Target, a TrmB transcriptional regulator from Methanohalobium (possibly one domain of it): MIDFACKEFELDDVLKCALNLTKSELDIMNYFLRDTDRWVTTENIATELKLDLSTVQKAVKKLHSNEVLKRSQNNLDNGGYVYIYRIYSRREIKNLIMDIVYTWVNRVDNELDQWIMGEQDKQYSKSEKAPI

Starting antibody Fv: VH: QVQLQQPGAELVKPGASVKLSCKASGYVNNYYPMHWVKQRPGHGLEWIGEIIPKLGLTNYNEKIQKKATLTADKSSSTAFMQLSSLTSEDSAVYYCARLTPSGRENVWGAGTTVTVSS VL: DILLTQSPAILSVSPGERVSFSCRASQSVETDLHWYQQRTNGSPRLLIKYAERLQSGIPSRFSGSGSGTDFTLSINSVESEDIANYYCQQTFSSPRTFGSGTKLEIK

The site was mostly helical, running from R91 to D109, with N66, E67, K70 and Y88 alongside. The heavy chain (HC) lay against the stretch from N95 to D109, while the light chain (LC) met R91, E92, N95 and the flanking residues. Antibody residues carry their chain label here and are numbered sequentially along each chain; unlabelled residues are the target's. None of these antibodies was made or assayed, and all structures and effects on binding are computed.

The first mutant combined HC K54S, T100D and P101F, and its predicted affinity was far lower than that of the starting Fv, the initial reference. It could not be placed on the target with confidence. HC K54 had formed a salt bridge with D109, which serine cannot replace, and HC P101 had rested against N95, D99 and Y102. The aspartate at HC 100 may also have been repelled by nearby D99.

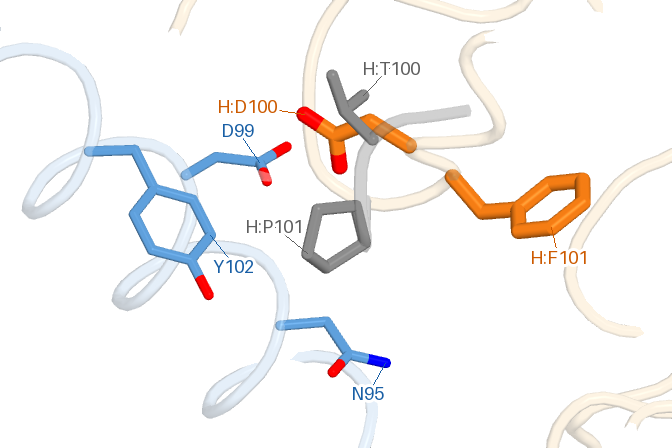
HC P101F and T100D overlaid on the starting complex near N95, D99 and Y102, with old side chains gray, new ones orange and target residues blue. The close-ups each come from a single predicted structure, whose polar contacts are dashed; a bond that most other predictions lack is treated as absent in the text.

HC P101K with LC D32E was expected to enhance affinity, and this mutant became the reference. The lysine kept only the proline's contact with N95, and the longer acid at LC 32 preserved the salt bridge to R91. The gains lay elsewhere: HC Y31 hydrogen-bonded to D109, HC T100 did so to D99, and HC R104 settled against L96. Removing proline may have let CDR-H3 fit better, although the two changes were not separated.

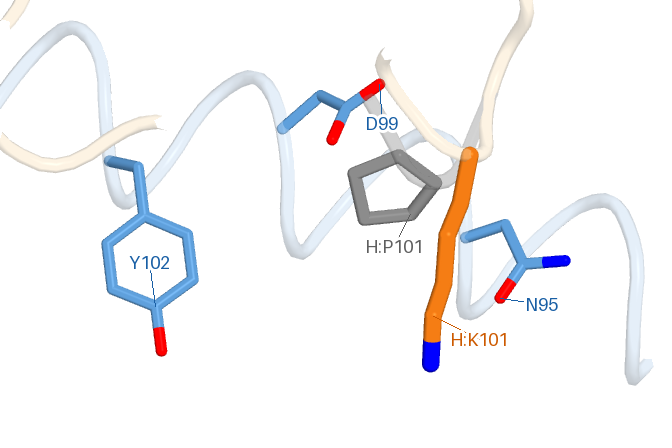
HC P101K beside target residues N95, D99 and Y102.

With HC Y31T, HC T100V and LC K49R, predicted affinity fell steeply, and no reliable binding mode emerged. Threonine was probably too short to cover V105, N106 and D109 as HC Y31 had. Valine lacked the hydroxyl with which HC T100 could bond to D99, while arginine at least kept the charge that had paired LC K49 with E67.

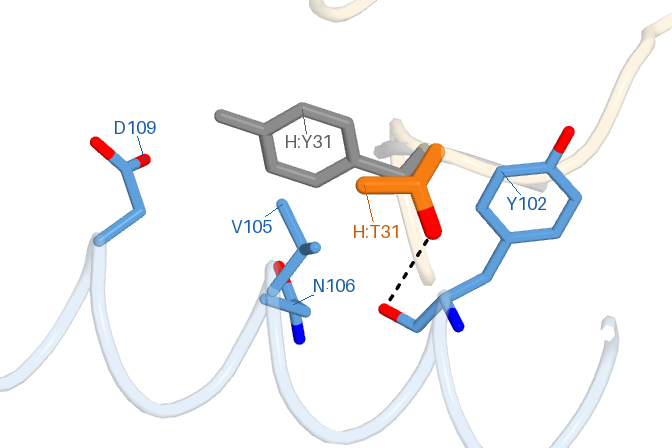
HC Y31T with target residues Y102, V105, N106 and D109.

Pairing HC Y31N with LC R53F was expected to reduce affinity greatly. Again the complex was too uncertain to read. Asparagine could offer hydrogen bonds but little of the tyrosine's surface, and phenylalanine could not reproduce the salt bridge from LC R53 to E67, so both ends of the interface may have suffered.

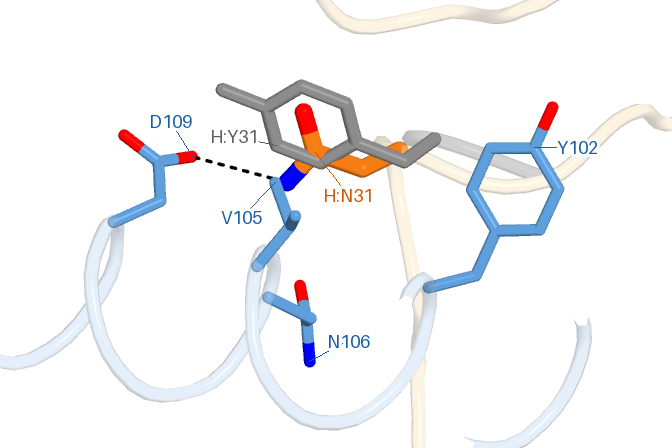
HC Y31N with target residues Y102, V105, N106 and D109.

HC G103N, LC T91S and LC R96Y together gave a higher predicted affinity, and all three were carried into a new reference. Direct contacts did not explain the gain. HC 103 only grazed D99 before and after, LC S91 came marginally into reach of R91, and LC 96 made no lasting contact with the target. An effect on loop shape was possible.

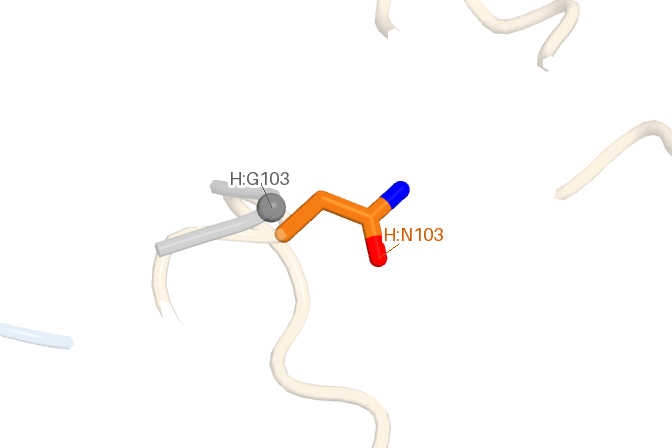
HC G103N, with no target residue near enough to be drawn.

For HC G26R plus Y31R, predicted affinity was much lower, with no dependable placement of the Fv. HC G26 had made no lasting contact, whereas HC Y31 now spanned Y102, V105, N106 and D109. Arginine might in principle have paired with D109, but a flexible, charged chain was probably a poor substitute for a flat ring along this helix.

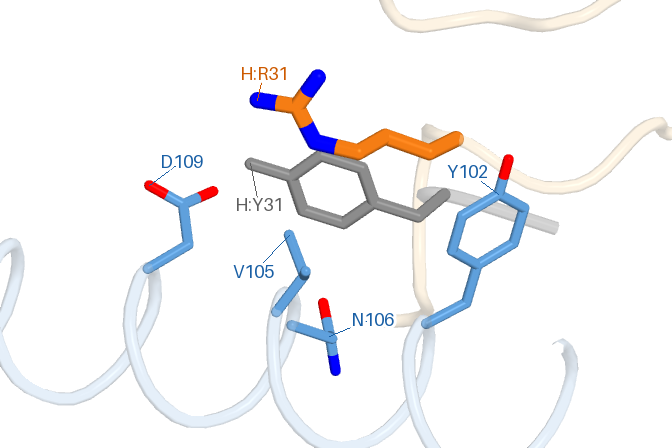
HC Y31R with target residues Y102, V105, N106 and D109.

The mutant carrying HC Y32Q and LC R53H had a sharply lower predicted affinity. Glutamine still touched Y102 but lost the tyrosine's hydrogen bonds to T103 and the D99 backbone. Histidine contacted E67 and hydrogen-bonded to Y88, yet gave up the salt bridge that LC R53 made with E92 in this reference. New bonds from CDR-H1 to N106 evidently did not compensate.

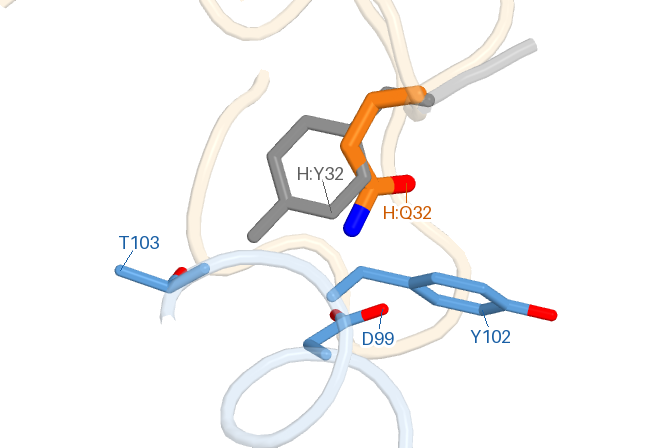
HC Y32Q beside target residues D99, Y102 and T103.

HC K101P, LC E32D and LC S91T, each restoring a starting residue, were expected to reduce affinity. Proline touched more of the target (N95, M98, D99 and Y102) but, having no amide hydrogen, could not donate a backbone hydrogen bond to D99 in place of HC K101. Contacts at the two LC positions were unchanged, while HC R104 left L96 and LC K49 lost E67. The fit of the whole loop seemed to matter more than the packing of one residue.

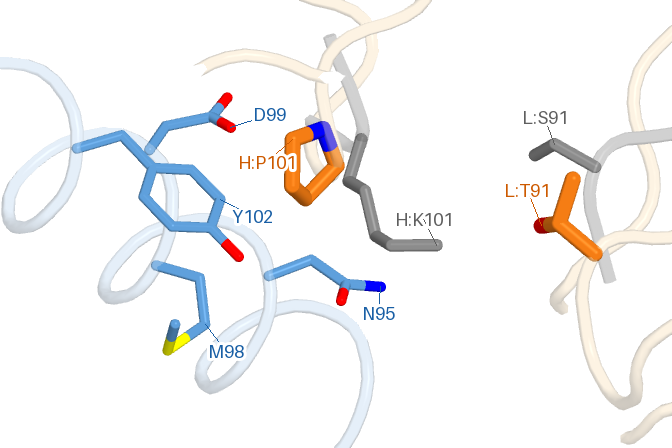
HC K101P and LC S91T, shown with target residues N95, M98, D99 and Y102.

Predicted affinity was far lower for LC K49E, S91G and F92D, which yielded no credible complex. Reversing the charge at LC 49 would have turned the salt bridge with E67 into a repulsion. Aspartate removed the ring of LC F92 that had lain against R91, and glycine may have loosened the same loop.

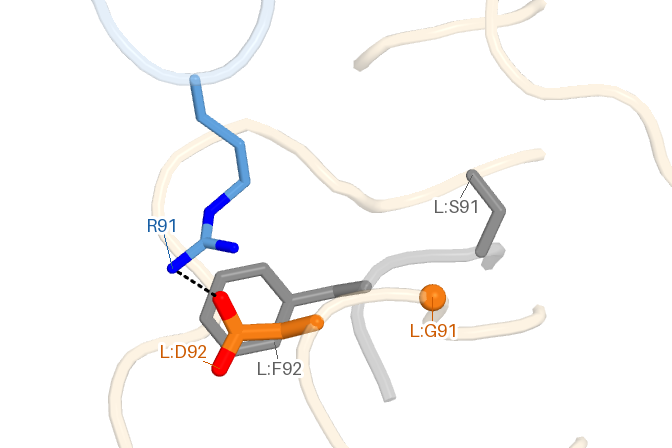
LC F92D and S91G near target residue R91.

HC N30L with Y32Q left predicted affinity about the same, and the reference was retained. HC L30 bonded to N106 through its backbone, and HC Y27 also gained a hydrogen bond there. HC Q32 lost T103 but bonded to D99 and touched Y102. Tyrosine at HC 32 was therefore replaceable in this setting, which cast suspicion on LC R53H in the earlier pairing, though HC N30L might have offset a loss.

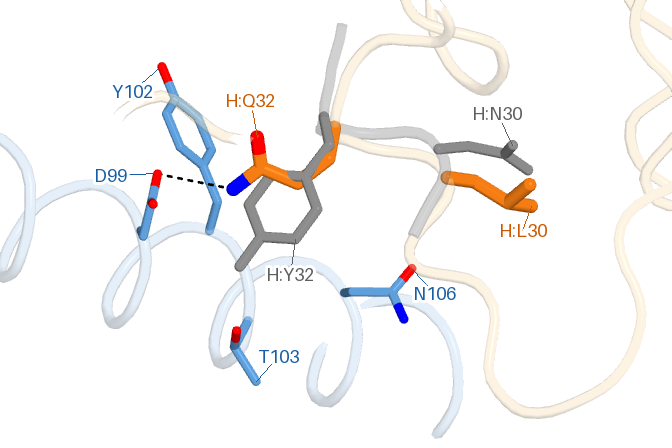
HC Y32Q and N30L with target residues D99, Y102, T103 and N106.

LC T31I and Y50W were expected to reduce affinity substantially. Hydrogen bonds from LC T31 to E92 and from LC Y50 to N95 gave way to simple packing, with tryptophan spreading over R91, E92 and N95. LC F92 also lost its hold on R91. Added hydrophobic bulk appeared ill suited to this polar patch.

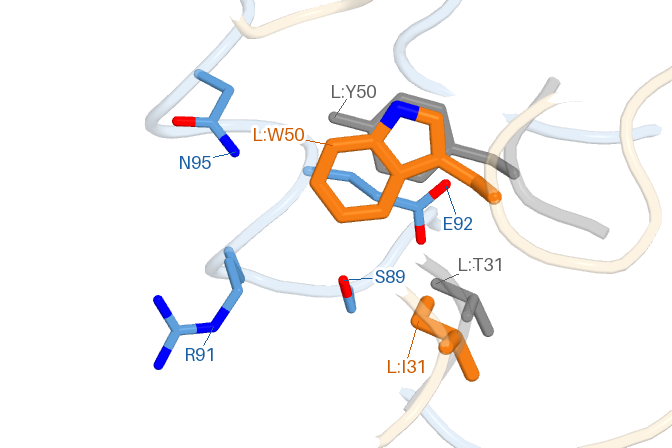
LC Y50W and T31I among target residues S89, R91, E92 and N95.

A large drop in predicted affinity accompanied HC Y31F, LC R53K and LC S91R. Phenylalanine kept most of the tyrosine's packing but not its hydrogen bond to D109. LC K53 touched Y88 without bridging to E92, suggesting that positive charge alone was insufficient there. LC R91 made no lasting contact, and LC T31, E32 and F92 all lost polar bonds to the target.

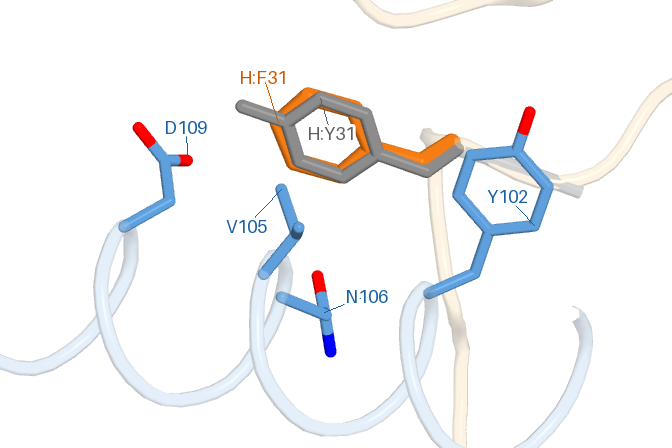
HC Y31F with target residues Y102, V105, N106 and D109.

When HC Y31F was paired with LC E32Q instead, predicted affinity was again much lower. Both residues kept their packing, but the hydrogen bond to D109 and the salt bridge from LC 32 to R91 disappeared, as did the backbone bond from LC F92 to R91. Shape was apparently not enough without the polar groups, even though LC E30 picked up a salt bridge to R91.

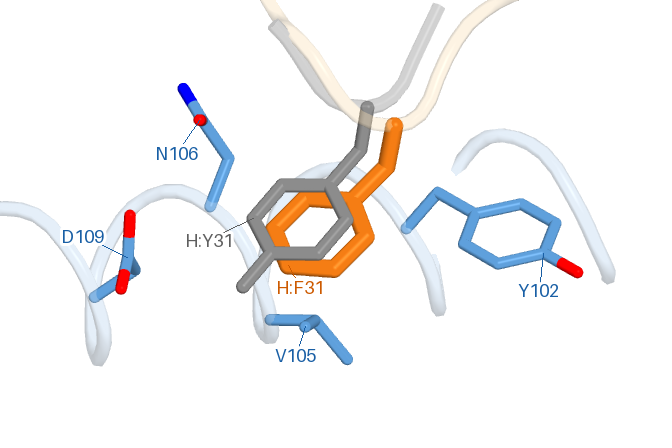
HC Y31F, from the mutant with LC E32Q, beside target residues Y102, V105, N106 and D109.

HC N29K with LC Y50F was expected to reduce affinity severely. Lysine lost the asparagine's hydrogen bond to the Y102 backbone and only brushed N106. CDR-H1 seemed to shift, gaining bonds to N106 and N110 while HC Y31 lost its bond to D109. LC F50 stayed against E92 but had no hydroxyl for N95.

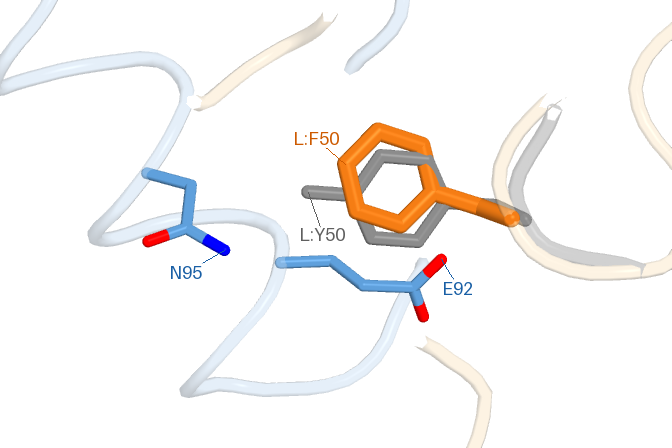
LC Y50F beside target residues E92 and N95.

HC T100R and LC F92L gave a far lower predicted affinity. Arginine formed a salt bridge with D99, but HC S102 lost its backbone bond to that residue and HC R104 left L96, perhaps because the larger side chain displaced the loop. Leucine still touched R91, without the backbone bond, and the salt bridge from LC E32 was lost.

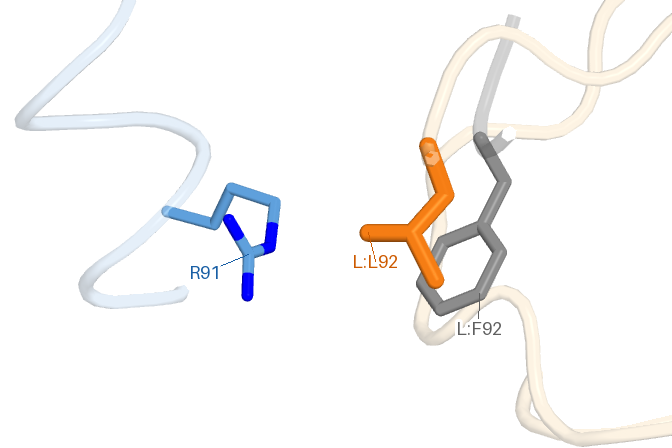
LC F92L beside target residue R91.

The best design was thus the reference carrying HC P101K and G103N with LC D32E, T91S and R96Y. Its predicted affinity was far higher than at the start, although confidence in the modelled interface was only moderate.

Final Fv: VH: QVQLQQPGAELVKPGASVKLSCKASGYVNNYYPMHWVKQRPGHGLEWIGEIIPKLGLTNYNEKIQKKATLTADKSSSTAFMQLSSLTSEDSAVYYCARLTKSNRENVWGAGTTVTVSS VL: DILLTQSPAILSVSPGERVSFSCRASQSVETELHWYQQRTNGSPRLLIKYAERLQSGIPSRFSGSGSGTDFTLSINSVESEDIANYYCQQSFSSPYTFGSGTKLEIK

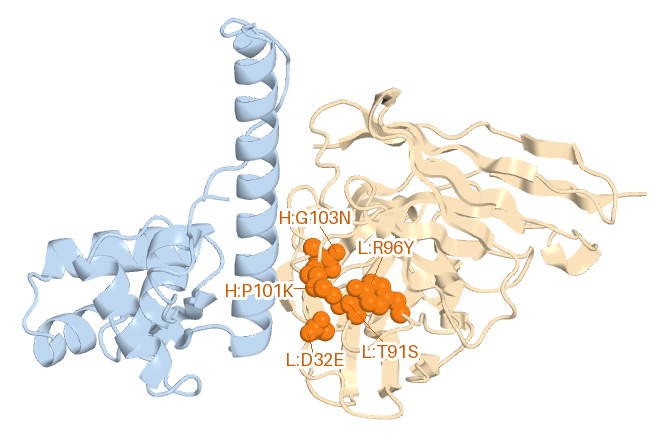
The final complex, with the target pale blue, the Fv pale orange and side chains that differ from the start as orange spheres.

Because the changes always came in groups, the preferences of individual positions remained inferences. Along the helix, the predictions favored tyrosine at HC 31, with its ring over V105 and N106 and its hydroxyl at D109, supported by HC N29 and K54. D99 was best met by hydrogen bonds from HC T100, K101 and S102, with HC R104 reaching L96 and E67, while HC 32 could accept glutamine in one setting. Around R91, E92 and N95, they favored glutamate at LC 32, phenylalanine at LC 92 and the hydroxyls of LC T31 and Y50. LC K49, E52 and R53 supplied complementary charges for E67, K70 and E92. The predictions argued against removing those hydroxyls, neutralizing or reversing paired charges, restoring proline at HC 101, and adding bulk or a new salt bridge at the expense of existing hydrogen bonds.